Side-chain changes in a minibinder against a TIGR03009 domain-containing protein

The target was a TIGR03009 domain-containing protein from Verrucomicrobiota, or possibly one domain of it.

Target sequence: MKRFILLVLSLCISNFAFAQDPAAQVDNIKFKNLSDDWVEMEVQIRANRNLAPDAKNERFVDNIKVLGYFAYVRDRNARTFDFYKAKVEVISIEQGKTENVYFYMPGIVVKRDRLPKEPPYYFVALEINGQVLPIDSRAYSKSTLNDDTIRSMKTKADAESEPNDFILMPSYNAPLALIGARPSKMAPLIRREPKE

Its site combined strands bearing Val73, Arg79, Phe81 and Tyr121, a loop bearing Arg76, and a largely helical stretch from Ser143 to Lys156. The binder was a helical protein of 86 residues.

Starting binder: SNLNLGEILSLALRLLKKYGKEKLGDKFFNNILYLAYEMDEDTYKEILKLIKELKEVVKNDKEASKAVDEMEKALKEIYEEYKEKQ

Predicted complex (target, then binder):
Amino acid sequence: MKRFILLVLSLCISNFAFAQDPAAQVDNIKFKNLSDDWVEMEVQIRANRNLAPDAKNERFVDNIKVLGYFAYVRDRNARTFDFYKAKVEVISIEQGKTENVYFYMPGIVVKRDRLPKEPPYYFVALEINGQVLPIDSRAYSKSTLNDDTIRSMKTKADAESEPNDFILMPSYNAPLALIGARPSKMAPLIRREPKE
Amino acid sequence: SNLNLGEILSLALRLLKKYGKEKLGDKFFNNILYLAYEMDEDTYKEILKLIKELKEVVKNDKEASKAVDEMEKALKEIYEEYKEKQ
């Protein structure tokens, strides 16, 4: 048993053998109830250094895709889940700075489905140049457990979230009155048109 | 040793994939993920039932059988610790 468990742990340790600060990372995630039952997720992102070999300016980490995933229990007896996902792209964050990205769950969905403020399962992944950056415990809920669970949950969400696509909103789709005054740390986002 | 819920799930999914039992793996995923959110007796008992099925799947593999026994022991310890804190 210890040899089998040690082998599994050794594979995980090997994945950390080249660990250095990633180009960007999630520092913190906060959930807040807003008026009319809306829920806000605040994702704090820190830029460390642009690691692209062709970077024109290493002090700016560009084109950070931020992928947010939520899951809620749908049926306690069958132990099934409702999945939600959303994606935004940050234009750039200067090295050493922290900027925020926001996602919104519409109040009518929260009320209709009696959703808790904090989803039991959530994670945020950062992707730059097609590569998903390392994820640590600051980027996911306690009930999401670990990296293997994140991979399985992402696969299920990508297969099953279609009925709920576009319900979880980036800030530019949410009502401005709900957003209110924000600190200067709100990251500027790229708005991309859907391809046909 | 002291496996946590995530390690129990990872071990179960790896073994079940090796033996071509992905449908049983989906049941482990759903039930362990739910137990991580709500530590209830019904879910705990269901996972114990799934572990019995996994023991049968690996019964001719001595190393895997020992790993599943440790998985069961770890799950019971997790649940008993929860009960003591209520």

All structures and binding outcomes here were computed, and none was measured experimentally. Each variant was made from the running best and compared with it.

1. In L15I/Y37K/K66E, binder Tyr37 of helix 2 had packed against target Val73, Pro120 and Tyr121, while Leu15 and Lys66 had only grazed the target. Computed binding fell sharply, and no reliable complex emerged. Losing the aromatic packing may have contributed, but the changes were not separated.

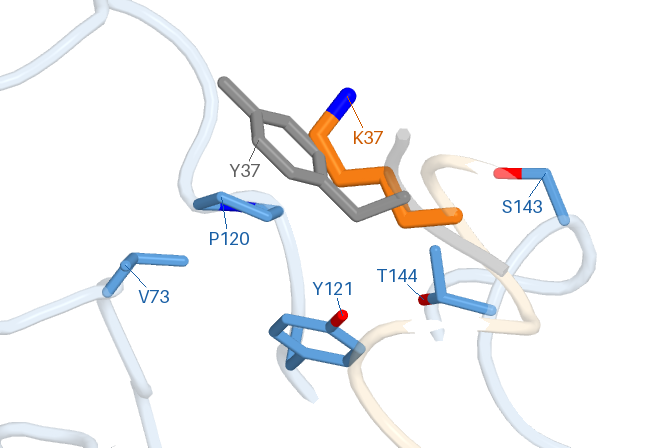
Y37K is shown near target Val73, Pro120 and Tyr121, with the old side chain gray, the new one orange and target residues blue. Throughout, dashed lines are the polar contacts of just the one model drawn; the text counts only contacts that most of the models share.

2. N31S/D42L replaced binder Asn31, which had hydrogen-bonded to and packed against target Arg79, and Asp42, which had brushed it. The variant was inferior by the score. Both new residues made only marginal contact with Arg79, suggesting that serine was too short to keep the bond.

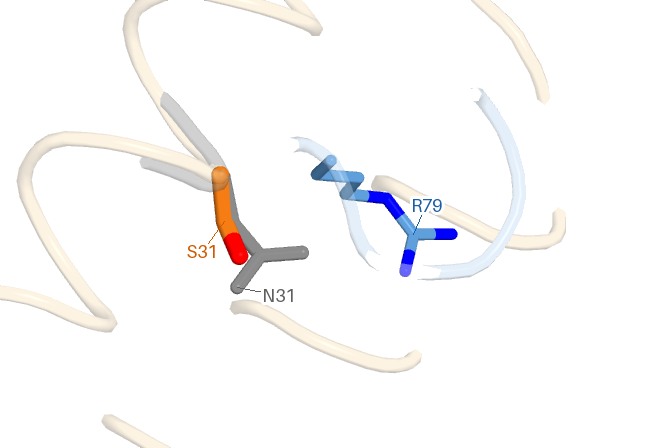
N31S is shown beside target Arg79.

3. N31W/Y37Q/A67F altered binder Asn31, partner of target Arg79; Tyr37, on target Val73, Pro120 and Tyr121; and Ala67, which had hardly met the target. The changes were predicted to impair binding severely, leaving the placement uncertain. Added bulk or lost packing could have been responsible.

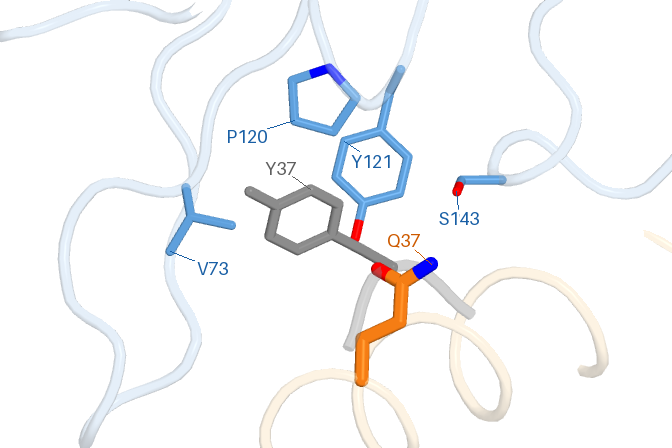
Y37Q is shown near target Val73, Pro120 and Tyr121.

4. F29K changed binder Phe29 of helix 2, which had rested on target Ser152, Met153 and Lys156. Computed binding went down steeply, with no dependable pose. Lysine probably suited this spot poorly because it removed a nonpolar ring and brought positive charge near target Lys156.

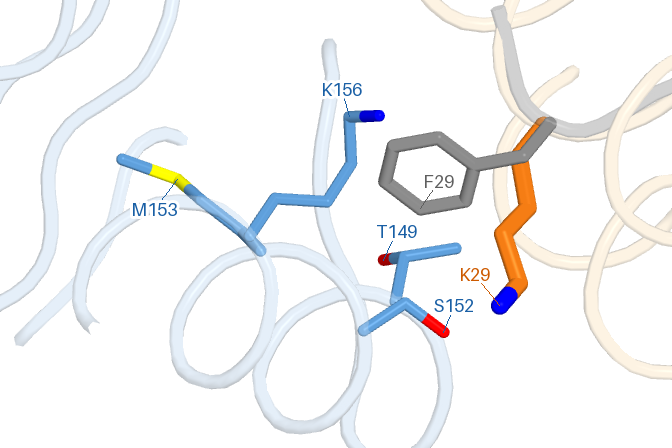
F29K is shown with target Ser152, Met153 and Lys156.

5. F29W enlarged that same binder ring lying against target Ser152, Met153 and Lys156. It was predicted to improve binding and became the running best. Trp29 kept target Met153 and Lys156, reached Phe81 and Phe83, and hydrogen-bonded to Ser152. The larger indole apparently bridged the target's helix and strands.

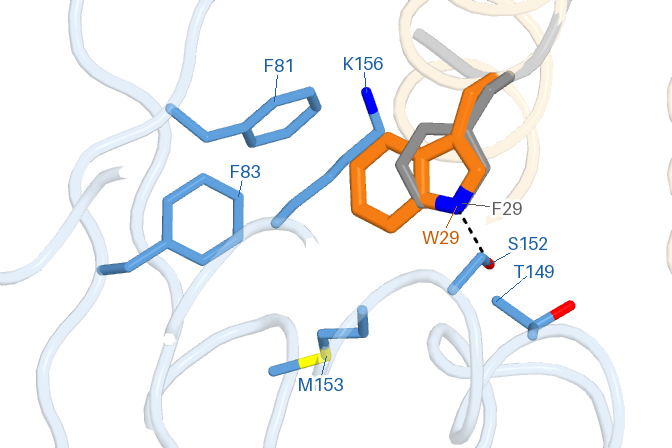
F29W is shown among target Phe81, Phe83, Ser152, Met153 and Lys156.

6. N31S/A36L changed binder Asn31, bonded to target Arg79, and Ala36, which had packed on target Ser143 and Leu145 and made a backbone hydrogen bond to Ser143. The variant was far inferior by the score and could not be placed reliably. Leucine may have crowded a tight spot, although N31S had also appeared in an earlier setback.

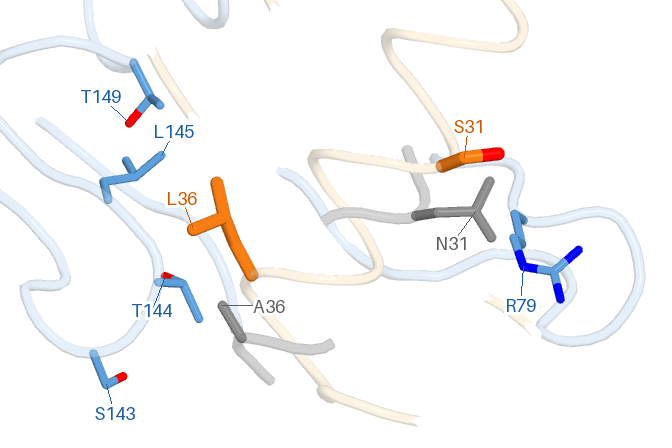
A36L and N31S are shown with target Arg79, Ser143 and Leu145.

7. In E7R/Y34F/A36G, binder Glu7 had skimmed target Asn146, Tyr34 had packed on target Val73, Arg76 and Arg79, and Ala36 on target Ser143 and Leu145. Computed binding dropped heavily, without a credible complex. Removing the tyrosine hydroxyl or loosening helix 2 with glycine were possible causes.

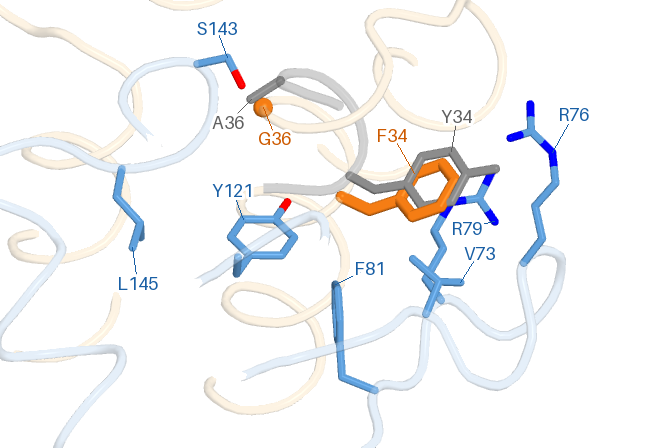
Y34F and A36G are shown with target Val73, Arg76, Arg79, Ser143 and Leu145.

8. G6H/R14V/W29M replaced binder Gly6, whose backbone had bonded to target Asn146; Arg14, at the fringe of target Asp148; and Trp29, on target Phe81, Phe83, Met153 and Lys156. Binding was predicted to be greatly impaired, and the pose was unresolved. Methionine may have covered the tryptophan's patch poorly, or histidine may have crowded position 6.

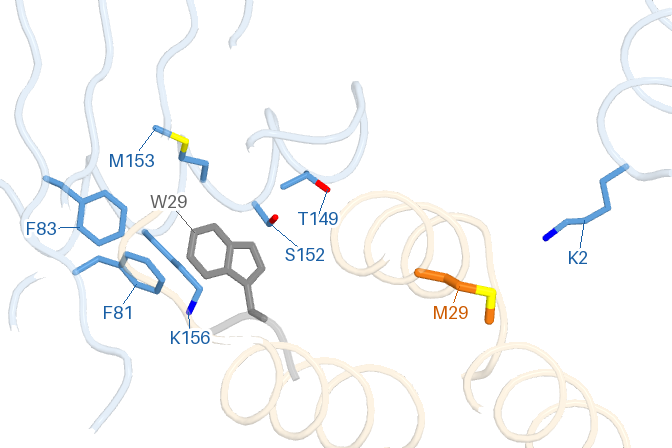
W29M is shown among target Phe81, Phe83, Met153 and Lys156.

9. D26S/L33M changed binder Asp26, salt-bridged to target Lys156, and Leu33, packed on target Tyr121, Leu145 and Thr149. Computed binding rose greatly, making this the running best. Ser26 hydrogen-bonded to Lys156, while Met33 packed on target Phe81, Tyr121, Thr144 and Thr149 and kept the backbone bond to Tyr121. Flexible methionine perhaps fitted better than branched leucine, though neither change was tested alone.

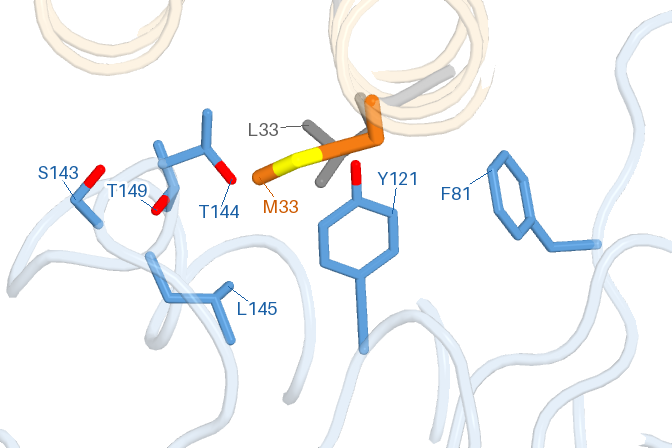
L33M is shown among target Phe81, Tyr121, Thr144 and Thr149.

10. K18F/L35F/Y37E altered binder Lys18 and Leu35, neither in steady contact with the target, and Tyr37, on target Val73 and Pro120. By the score it was far inferior, and no trustworthy pose resulted. The contacts did not reveal which change was responsible.

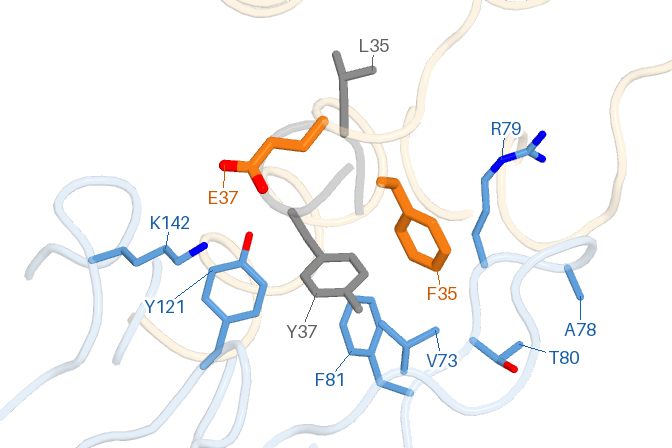
Y37E and L35F are shown near target Val73, Arg79, Phe81 and Tyr121.

11. S26M/Y37K/E38D replaced binder Ser26, bonded to target Lys156; Tyr37, on target Val73 and Pro120; and Glu38, salt-bridged to target Arg76. Computed binding went down markedly. Asp38 kept the bridge, but Met26 only packed on Lys156, and Lys37 lay on Pro120 and Tyr121 without reaching Val73. Binder Leu13 and Arg14 also lost packing, so the cost may have been spread across the interface.

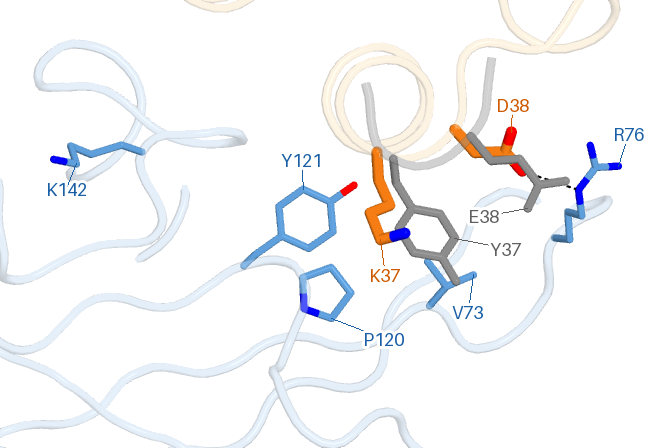
Y37K and E38D are shown with target Val73, Arg76, Pro120 and Tyr121.

12. L9F/L13D/Y37E changed binder Leu9 and Leu13 of helix 1, both on target Thr149 and the latter also on Ser152, along with Tyr37, on target Val73 and Pro120. The variant was superior by the score and became the running best. Phe9 spread over target Asp148, Thr149 and Ser152, while Asp13 scarcely touched Ser152. Glu37 packed on target Pro120 and Tyr121 and hydrogen-bonded to Ser143. Either the broader ring or the new bond may have helped, and glutamate alone was evidently not enough to explain variant 10.

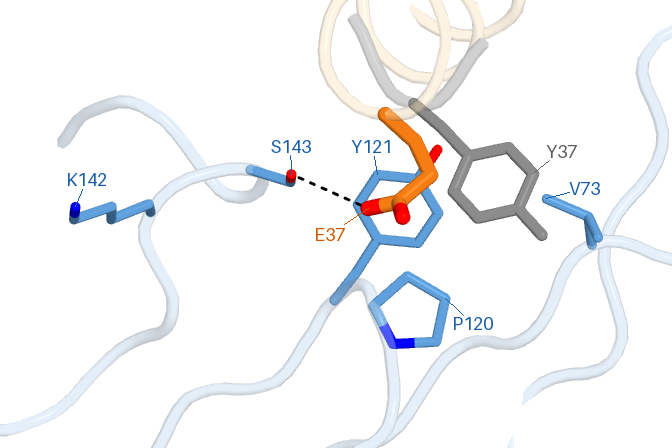
Y37E is shown with target Pro120, Tyr121 and Ser143.

13. G6Y added a side chain at binder Gly6, whose backbone had bonded to target Asn146. It was predicted to impair binding. Tyr6 kept that bond and packed on target Thr144, Leu145 and Thr149, but binder Trp29, Met33 and Ala36 each lost some packing. The ring seemingly gained its contacts at the expense of helix 2.

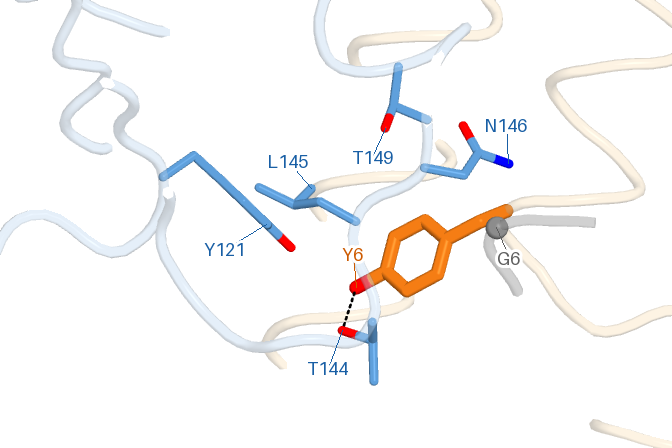
G6Y is shown with target Thr144, Leu145, Asn146 and Thr149.

14. S10R replaced binder Ser10, which had hydrogen-bonded to target Asn146 and Asp148. Computed binding plunged, and the binder had no reliable placement. Despite a charge complementary to Asp148, arginine was probably too long for this close approach.

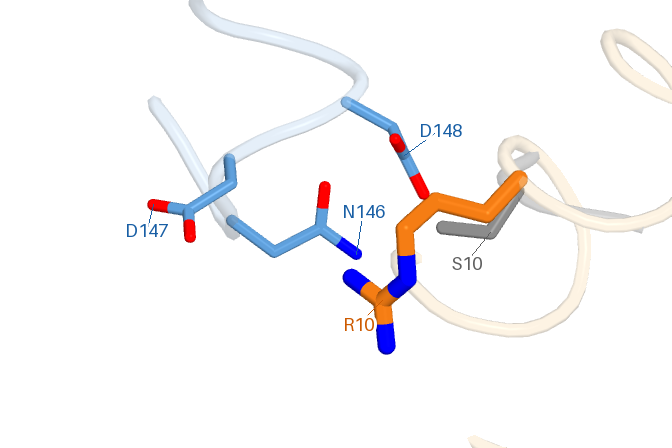
S10R is shown beside target Asn146 and Asp148.

15. L5T/M33F changed binder Leu5, lightly touching target Leu145, and Met33, nestled among target Phe81, Tyr121, Thr144 and Thr149. The pair was predicted to impair binding badly, with no convincing complex. A rigid ring may not have fitted the methionine's space, though L5T could have contributed.

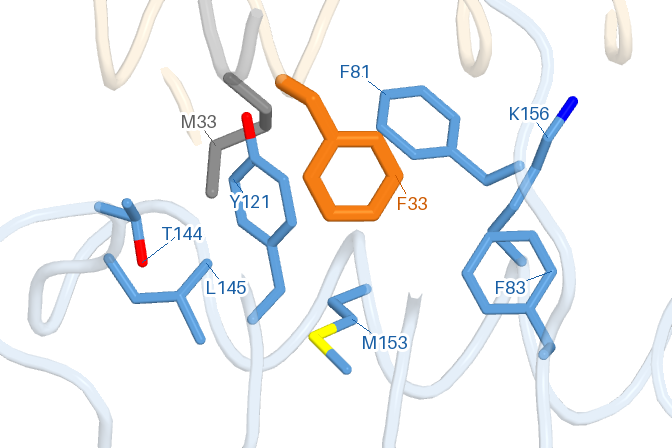
M33F is shown among target Phe81, Tyr121 and Thr144.

16. S26D/W29F restored the starting residues at binder Ser26, bonded to target Lys156, and Trp29, which had spanned target Phe81, Phe83 and the helix around Met153. Computed binding was essentially unchanged, and the running best was kept. Asp26 regained its salt bridge, while Phe29 held the target helix but missed both phenylalanines. The effects may have offset each other, or both may have been small in this background.

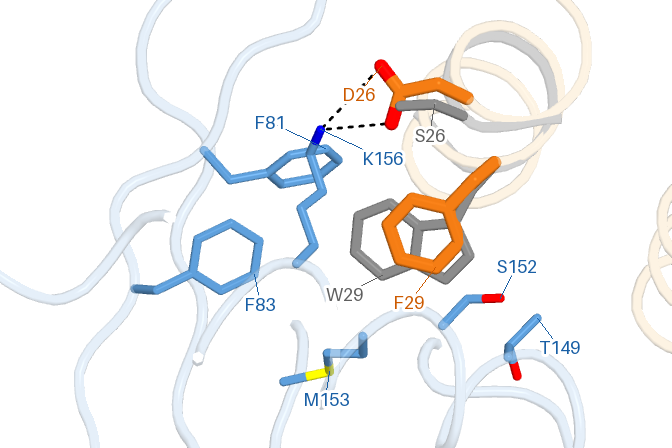
W29F and S26D are shown with target Phe81, Phe83, Met153 and Lys156.

The best design overall was variant 12, which carried L9F/L13D/D26S/F29W/L33M/Y37E. It was far superior to the start by the score, and its interface was predicted with confidence.

Final binder: SNLNLGEIFSLADRLLKKYGKEKLGSKFWNNIMYLAEEMDEDTYKEILKLIKELKEVVKNDKEASKAVDEMEKALKEIYEEYKEKQ

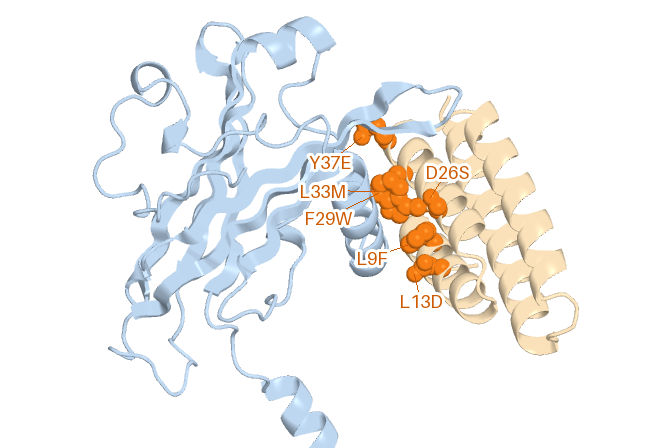
The whole final complex is shown with the target pale blue, the binder pale orange and side chains that differ from the start as orange spheres.

The predictions favored an interface carried by binder helix 2, with an aromatic ring at 29 against target Met153 and Lys156, methionine at 33 between target Phe81 and Tyr121, and Tyr34 along target Val73, Arg76 and Arg79. Polar or acidic partners suited the target's basic residues: binder Ser26 or Asp26 for Lys156, Asn31 for Arg79, and Glu38 for Arg76. Binder position 37 accepted tyrosine or glutamate. On helix 1, the predictions favored small residues at 6 and 10 facing target Asn146 and Asp148, with Phe9 accommodated over target Thr149.

The clearest things to avoid were lysine at binder position 29, arginine at 10 and tyrosine at 6, each predicted to impair binding on its own. Replacing binder Asn31 or Ala36, or placing phenylalanine at 33 or lysine at 37, was also disfavored, though only in combination with other changes.